Researcher: Which surface of the target does the binder cover? The target is a bacterial 4Fe-4S dicluster domain-containing protein, and the design is a 94-residue minibinder.

Target sequence: MKAETARKKKVFTVELRQDWCKGCYLCIDVCPVAGIFTTGGEIGPKGFKPVRVDPEGCTGCMLCELLCPDLAITVERGDETDG

Starting binder sequence: SMRMMRIMMIIHKRIMRAARRKSIEKAKSEDEANDLIRSIMMRVMGIYMRAMRNDESADTIVDRVADVVKDGLGGSDDEIDAAGKDAKEAIRQQ

Predicted complex (target, then binder):
Amino acid sequence: MKAETARKKKVFTVELRQDWCKGCYLCIDVCPVAGIFTTGGEIGPKGFKPVRVDPEGCTGCMLCELLCPDLAITVERGDETDG
Amino acid sequence: SMRMMRIMMIIHKRIMRAARRKSIEKAKSEDEANDLIRSIMMRVMGIYMRAMRNDESADTIVDRVADVVKDGLGGSDDEIDAAGKDAKEAIRQQ
């Protein structure tokens, strides 16, 4: 799910590898913006219930990516040119 | 601390994203790749916790993370060594 309301050039994407996410929900607790990560994701083929992701409002702090034990989350800056 | 967070971000972009890619390349299944990266990540989190408690240098942190990653991937790895050097340089630019 991608943000539709990017009026500024600094937009962040938040991608989740659903097959890797085991539903520990640490990202919900560490994210400073309410609602980006929520419970209620679809149960995957392995029986885990991954987080639901809505990147609207993401500030790019990367706490979710840094702390995810499955490395299932990638945060990218949409208009950033770093390699 | 802000210093530690900056170090962790640089290590992640330079080393851990490469570790994730290499875990996918080496594994025979997605489950095996995920198990491998989870094992590595648990050890890396331990390194970060020790570094915060002991106020360790960036070079020490980078070296320990690179060592854990190489150990998890099956041994020596020139790309991980180069990523470690790049991470140290990036941290010094701050």
């Amino acid at each position: 799910m991608k943000a539709e309301t990017a009026r500024k050039k600094k937009v962040f994407t938040v991608e989740l590898r659903q097959d890797w996410c085991k539903g520990c929900y640490l990202c919900i607790d560490v994210c400073p913006v309410a609602g980006i990560f929520t419970t209620g994701g679809e149960i995957g083929p392995k029986g885990f219930k991954p987080v639901r992701v809505d990147p609207e409002g993401c500030t790019g702090c990367m706490l979710c990516e840094l702390l995810c034990p499955d490395l299932a989350i990638t945060v990218e800056r949409g208009d950033e040119t770093d390699g | 601390s802000m210093r530690m967070m900056r170090i962790m971000m640089i290590i992640h972009k330079r080393i851990m994203r490469a570790a994730r890619r290499k875990s996918i390349e080496k594994a025979k299944s997605e489950d095996e790749a995920n198990d491998l990266i989870r094992s590595i990540m648990m050890r890396v989190m331990g390194i970060y916790m020790r570094a915060m408690r002991n106020d360790e240098s960036a070079d020490t942190i980078v070296d320990r993370v690179a060592d854990v990653v190489k150990d998890g991937l099956g041994g020596s790895d020139d790309e991980i060594d180069a990523a470690g050097k790049d991470a140290k340089e990036a941290i010094r630019q701050q």

Modeller: The surface in question is made of short helices, loops and part of a strand, with hydrophobic side chains lying among acidic and basic ones. All structures and binding effects here are computed, and would need experiments to confirm them. Each mutant is compared with the parent sequence, meaning the best design up to that point.

Researcher: Does the mutant with His12Ile and Ile24Val enhance binding?

Modeller: No, it reduces predicted binding. Both substitutions are in the binder's first helix. Neither the starting design nor the mutant can be placed reliably on the target, so there are no contacts to explain the drop.

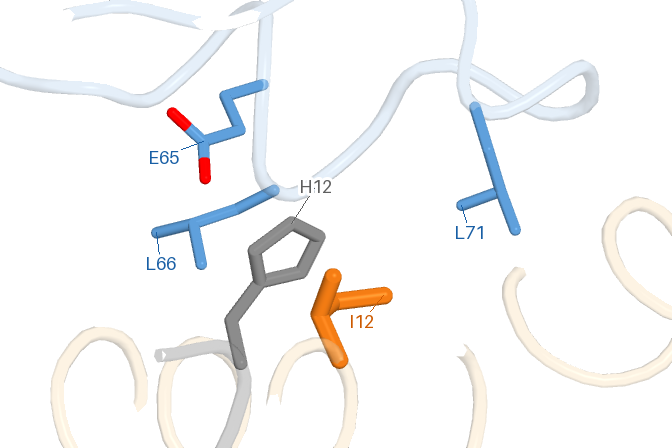
His12Ile is shown with the old side chain in gray, the new one in orange, and target Glu65, Leu66 and Leu71 in blue. Dashes in these pictures mark polar contacts in a single prediction; the text counts only contacts that most of the models share.

Researcher: Will the target be bound less tightly after Met9Arg?

Modeller: No, about equally tightly in the prediction. This puts a positive charge in place of a hydrophobic side chain on the first helix, and the binder's placement remains uncertain. Met9 stays.

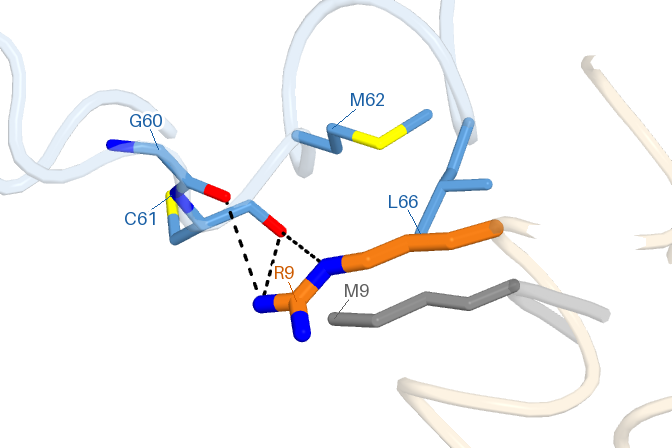
Met9Arg is shown with target Gly60, Cys61, Met62 and Leu66.

Researcher: Tell me whether His12Arg with Ala33Arg improves affinity.

Modeller: No, predicted affinity drops. The first and second helices each gain an arginine, but still no dependable arrangement emerges, and neither substitution can be blamed alone.

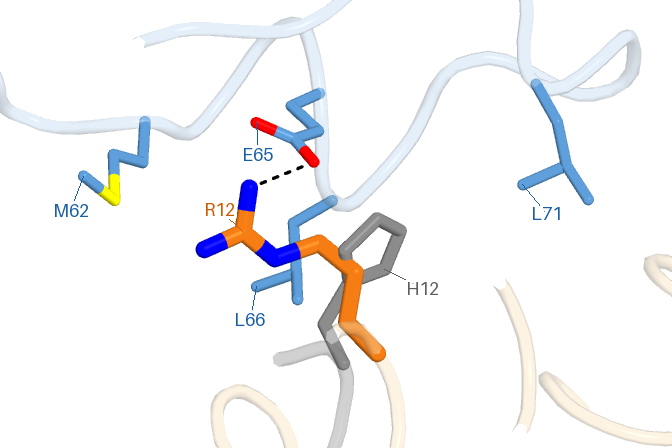
His12Arg is shown with target Met62, Glu65, Leu66 and Leu71.

Researcher: Should Met16Tyr go into the affinity-maturation round?

Modeller: No; it is predicted to undermine binding. A bulky aromatic ring replaces a flexible side chain on the first helix. With the complex still poorly defined, the cause is unclear.

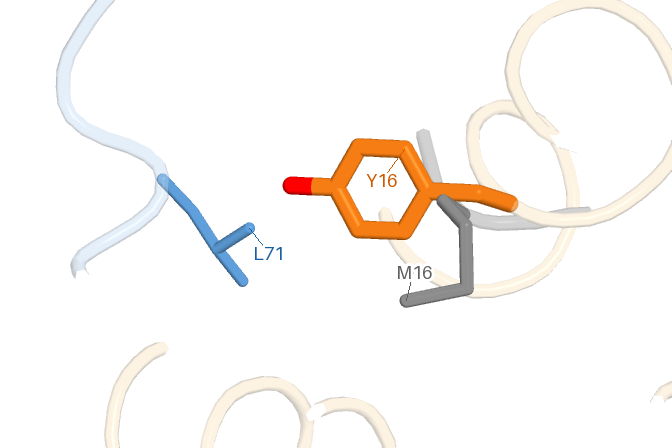
Met16Tyr is shown with target Leu71.

Researcher: Does Asn34His reduce the binder's affinity?

Modeller: No, it raises predicted affinity greatly, and the binder now takes a well-defined position. His34, on the second helix, rests against target Trp20 and Asp70 and hydrogen-bonds to both the side chain and backbone of Asp70. Histidine probably suits this spot because its ring offers a flat packing face together with hydrogen-bonding nitrogens. This mutant becomes the parent sequence.

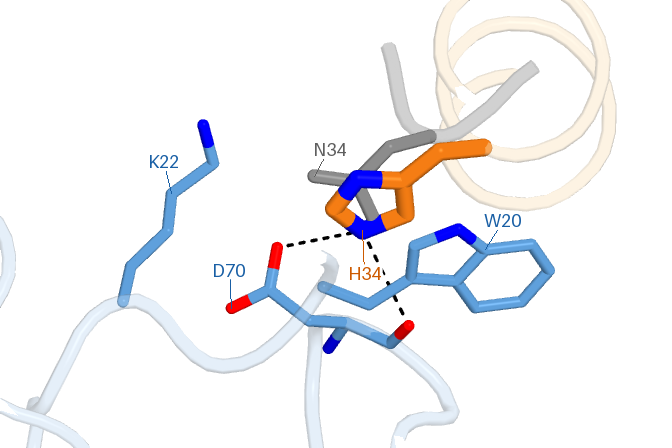
Asn34His is shown with target Trp20, Lys22 and Asp70.

Researcher: Give a verdict on Glu32Ala: tighter, looser, or the same binding?

Modeller: Tighter, as modelled. Neither side chain at this second-helix position makes a lasting contact with the target, so the interface does not explain the gain. Alanine may stabilize the helix or ease repulsion among the binder's neighbouring acidic residues. The substitution is carried forward.

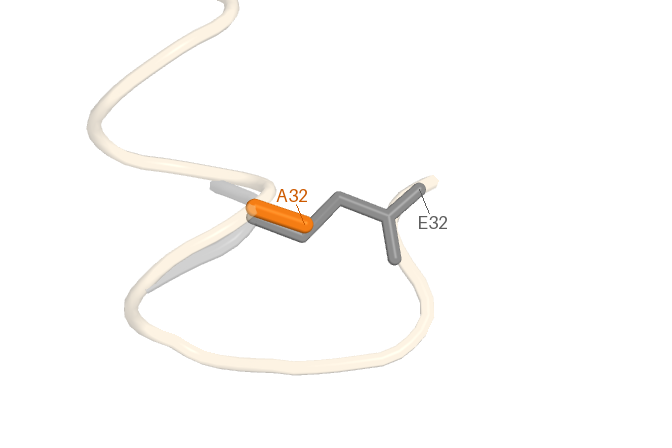
Glu32Ala is shown with no target residue close enough to be drawn.

Researcher: Does the Glu30Tyr mutant enhance binding?

Modeller: No, it reduces computed binding. Binder Glu30, early in the second helix, forms a salt bridge with target Arg17, although it also lies near the negative target Asp19. Tyrosine gives up that bridge and makes a backbone hydrogen bond to target Trp20, which apparently does not compensate.

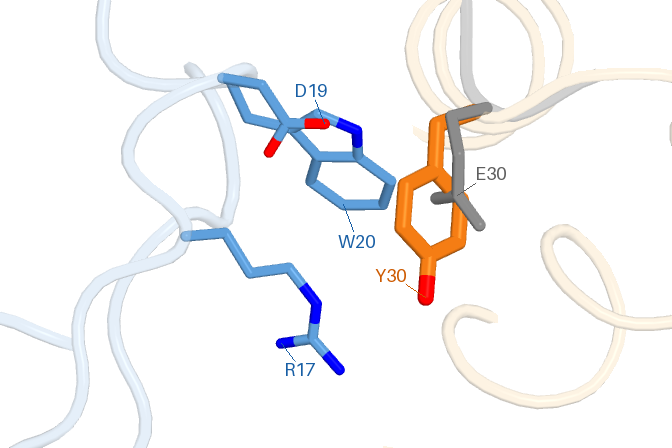
Glu30Tyr is shown with target Arg17, Asp19 and Trp20.

Researcher: Will the target be bound less tightly after Arg38Gln?

Modeller: Yes, less tightly, by the prediction. Arg38 on the second helix lies against target Asp70 and forms a salt bridge with it, despite the nearby positive target Lys22. Glutamine hydrogen-bonds to target Asp70 and the Pro69 backbone, and binder Glu30 gains a hydrogen bond to target Trp20. The charge pair seems to be worth more than these replacements.

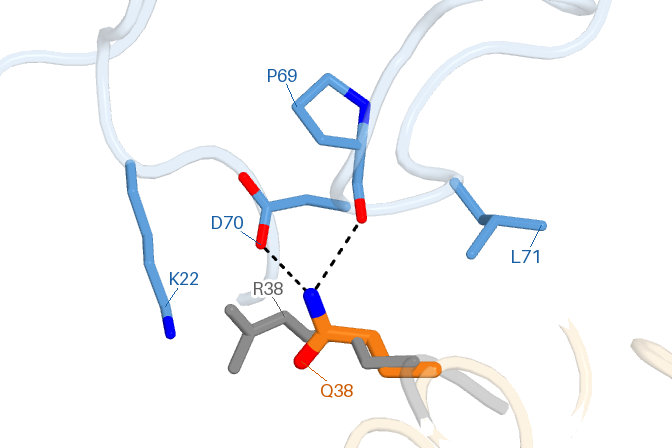
Arg38Gln is shown with target Lys22, Pro69, Asp70 and Leu71.

Researcher: Tell me whether Ala33Val improves affinity.

Modeller: No, predicted affinity drops sharply. Ala33 on the second helix only grazes target Trp20, yet with valine the binder loses its defined position. A branched side chain may crowd this spot, and valine is also less suited to a helix.

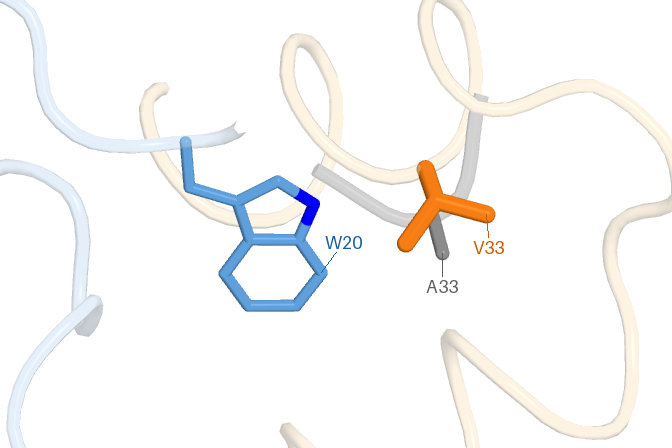
Ala33Val is shown with target Trp20.

Researcher: Should Arg20Asp go into the affinity-maturation round?

Modeller: No; it is expected to undermine binding. From the first helix, binder Arg20 lies against target Trp20, forms a salt bridge with Glu65, and hydrogen-bonds to Thr74 and the backbones of Leu71 and Ile73. Aspartate trades all this for a salt bridge with target Arg17. Binder Glu30 loses its own bridge to that arginine and settles against target Trp20, while binder Ile24 loses contact with the ring. The short acid probably cannot replace arginine's reach, and may compete with Glu30.

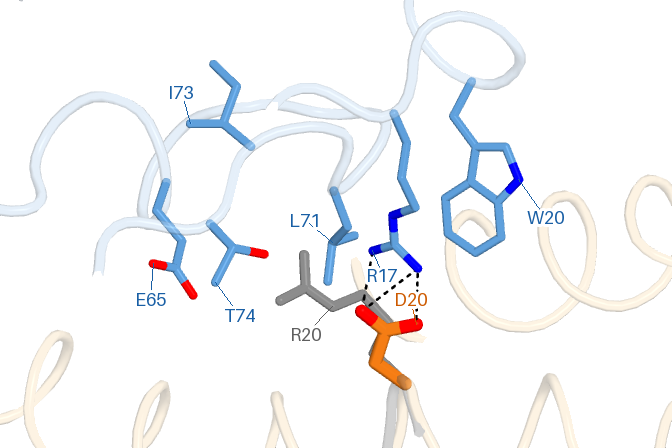
Arg20Asp is shown with target Arg17, Trp20, Glu65, Leu71, Ile73 and Thr74.

Researcher: Does Arg38Glu reduce affinity?

Modeller: Yes, it reduces predicted affinity severely. Glutamate gains a salt bridge with target Lys22 but sets its negative charge against target Asp70. Binder His34 also loses a hydrogen bond to Asp70, though binder Glu30 gains one to target Trp20. Together with the glutamine result, this suggests that Asp70 sets the preference here: positive first, then neutral, then negative.

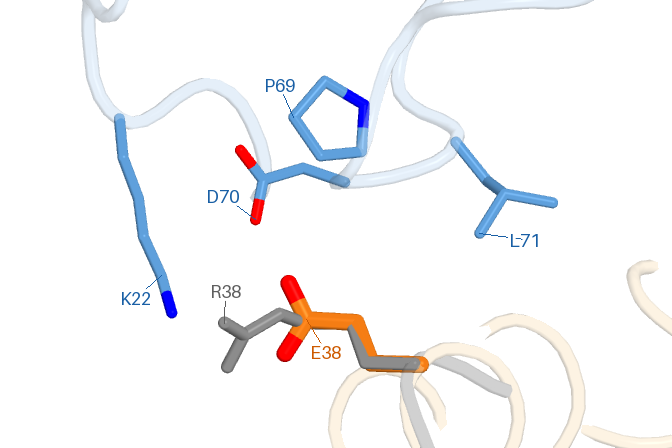
Arg38Glu is shown with target Lys22, Pro69, Asp70 and Leu71.

Researcher: Give a verdict on Asp31Trp: tighter, looser, or the same?

Modeller: Much looser, as computed. Asp31 on the second helix forms a salt bridge with target Lys46, and with tryptophan the binder can no longer be placed reliably. The lost charge, the added bulk or both could be responsible.

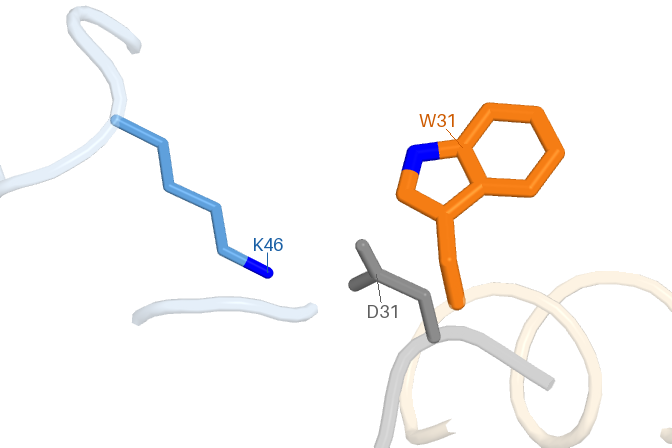
Asp31Trp is shown with target Lys46.

Researcher: Does the Asp86Ser mutant enhance binding?

Modeller: No, predicted binding is essentially unaltered. This position is on the fourth helix, where neither residue keeps contact with the target. The parent sequence retains Asp86.

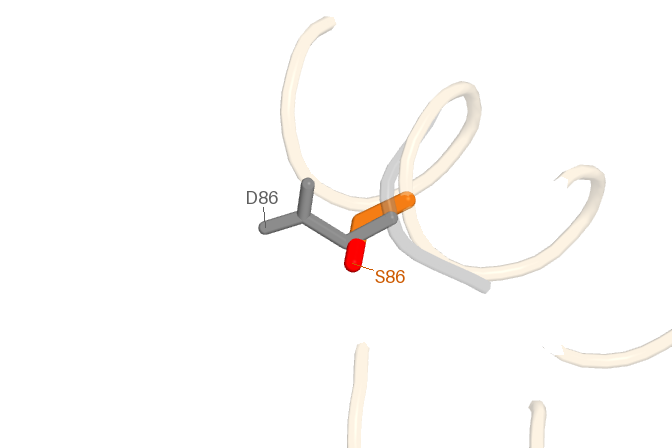
Asp86Ser is shown with no target residue near enough to be drawn.

Researcher: Will the target be bound less tightly after His12Met?

Modeller: Yes, far less tightly in the model. In the parent sequence, His12 hydrogen-bonds to target Glu65 and nestles against Glu65 and Leu66. Methionine keeps that packing and also reaches target Met62, but loses the hydrogen bond. The polar contact appears to matter more than extra hydrophobic contact.

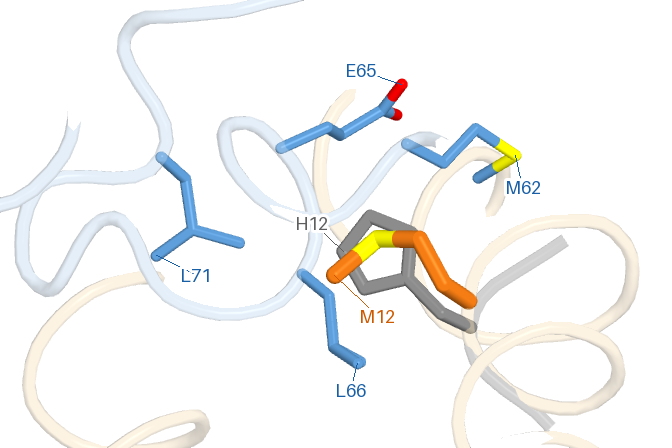
His12Met is shown with target Met62, Glu65, Leu66 and Leu71.

Researcher: Tell me whether His12Arg with Glu30Lys improves affinity.

Modeller: No, predicted affinity drops steeply, and the binder's placement becomes uncertain. One substitution removes the histidine that bonds to target Glu65, and the other reverses the charge facing target Arg17. Either could do harm, but this mutant cannot separate their effects.

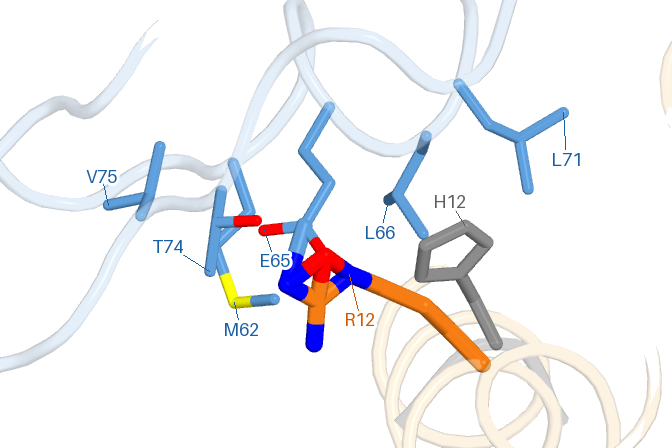
His12Arg is shown with target Met62, Glu65, Leu66, Leu71, Thr74 and Val75.

Researcher: Should Glu30Ala with Ala33Lys go into the affinity-maturation round?

Modeller: No; the pair is predicted to undermine binding badly. Ala30 cannot form the salt bridge and only brushes target Arg17, Asp19 and Trp20. Lys33 finds no lasting partner, where alanine lightly touches Trp20. The missing bridge plausibly contributes, though the lysine may share the blame.

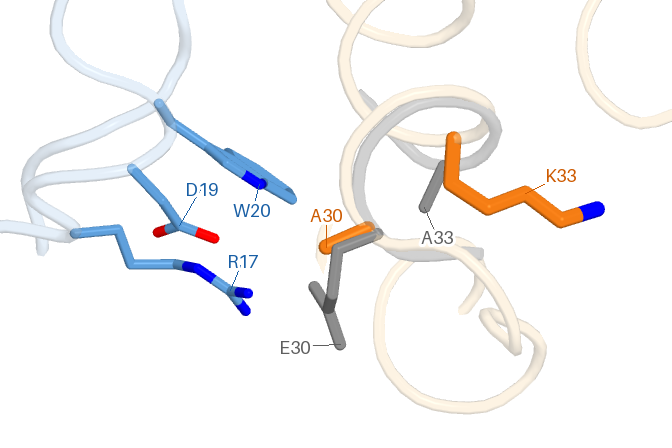
Glu30Ala and Ala33Lys are shown with target Arg17, Asp19 and Trp20.

Researcher: Does Glu30Asp reduce affinity?

Modeller: No, it raises computed affinity. Aspartate keeps the salt bridge with target Arg17, still near Asp19, and adds both a hydrogen bond and packing with target Trp20. Binder Ile24 also comes to rest against target Arg17. The shorter acid seems to allow a closer fit while preserving the charge that tyrosine, lysine and alanine lack. It enters the parent sequence.

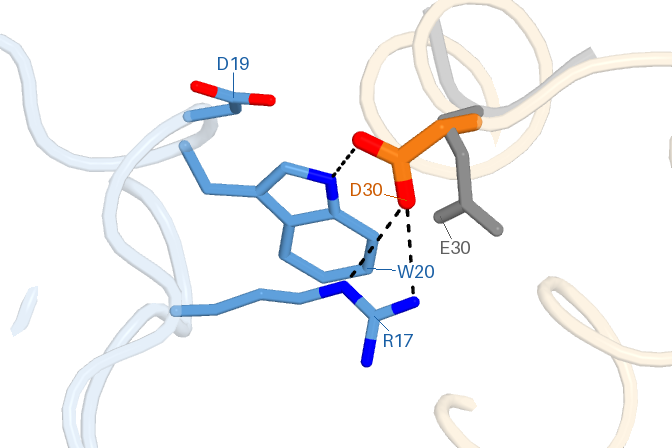
Glu30Asp is shown with target Arg17, Asp19 and Trp20.

Researcher: Give a verdict on Ala18Met with Met41Asn: tighter, looser, or the same?

Modeller: Tighter, by the prediction. Position 18 on the first helix has no persistent target contact before or after. On the second helix, Asn41 keeps methionine's contact with target Leu71 and adds a hydrogen bond to the target Pro69 backbone. Meanwhile, binder Ile24 loses its contact with target Arg17, and binder His34 its bond to the target Asp70 backbone. The new hydrogen bond may help, but neither substitution is tested alone. Both are carried forward.

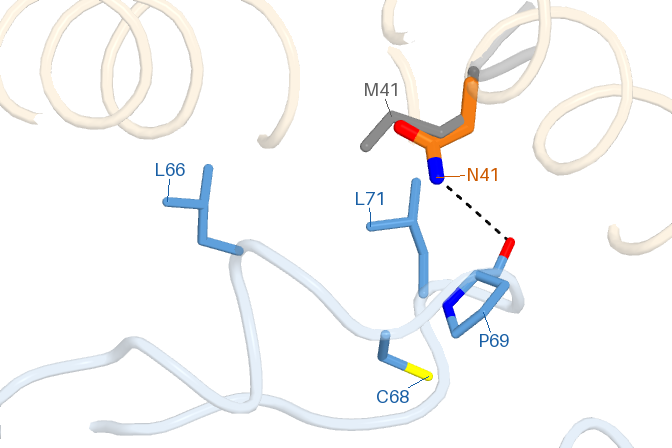
Met41Asn is shown with target Leu66, Cys68, Pro69 and Leu71.

Researcher: Which design is best overall?

Modeller: The one carrying Ala18Met, Glu30Asp, Glu32Ala, Asn34His and Met41Asn. It is predicted to bind far better than the starting design, with a confidently modelled interface.

Final binder sequence: SMRMMRIMMIIHKRIMRMARRKSIEKAKSDDAAHDLIRSINMRVMGIYMRAMRNDESADTIVDRVADVVKDGLGGSDDEIDAAGKDAKEAIRQQ

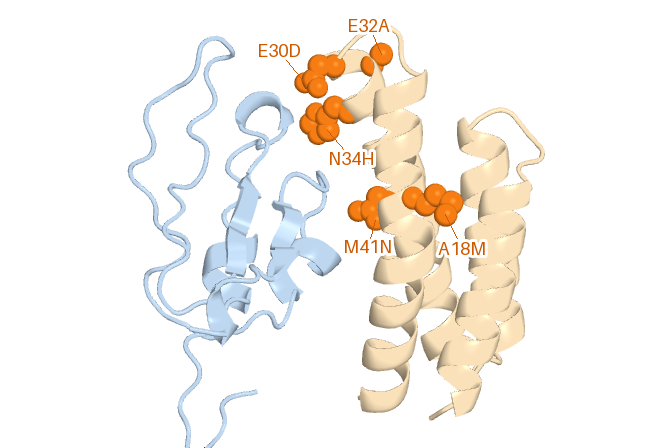
The whole final complex is shown with the target in pale blue, the binder in pale orange, and side chains that differ from the start as orange spheres.

Researcher: What does this target want from a binder?

Modeller: The predictions favor two helices that surround target Trp20 and meet the nearby polar groups. On the binder's second helix, they favor histidine at 34, spanning target Trp20 and Asp70. Around it go complementary charges: a short acid at 30 for target Arg17, an acid at 31 for target Lys46, and arginine at 38 for target Asp70. Position 33 appears best kept small. Binder Ile37 supplies hydrophobic contact with target Trp20 and Leu71, and Asn41 bonds to the target backbone, though its benefit is seen only alongside Met18.

On the first helix, they favor histidine at 12 to hydrogen-bond with target Glu65, and a long, positive arginine at 20 to reach target Trp20 and the Leu71 backbone. In the final model, binder Ile24 also touches Trp20, binder Arg17 pairs with target Glu65 and Glu76, and binder Met5, Met8, Met9 and Lys13 cover the patch formed by target Met62, Leu63 and Leu66. The mutants do not establish how much these last contacts contribute.

The predictions argue against neutralizing or reversing the charges at binder positions 20, 30, 31 and 38, enlarging Ala33, or trading the hydrogen bond of His12 for hydrophobic packing.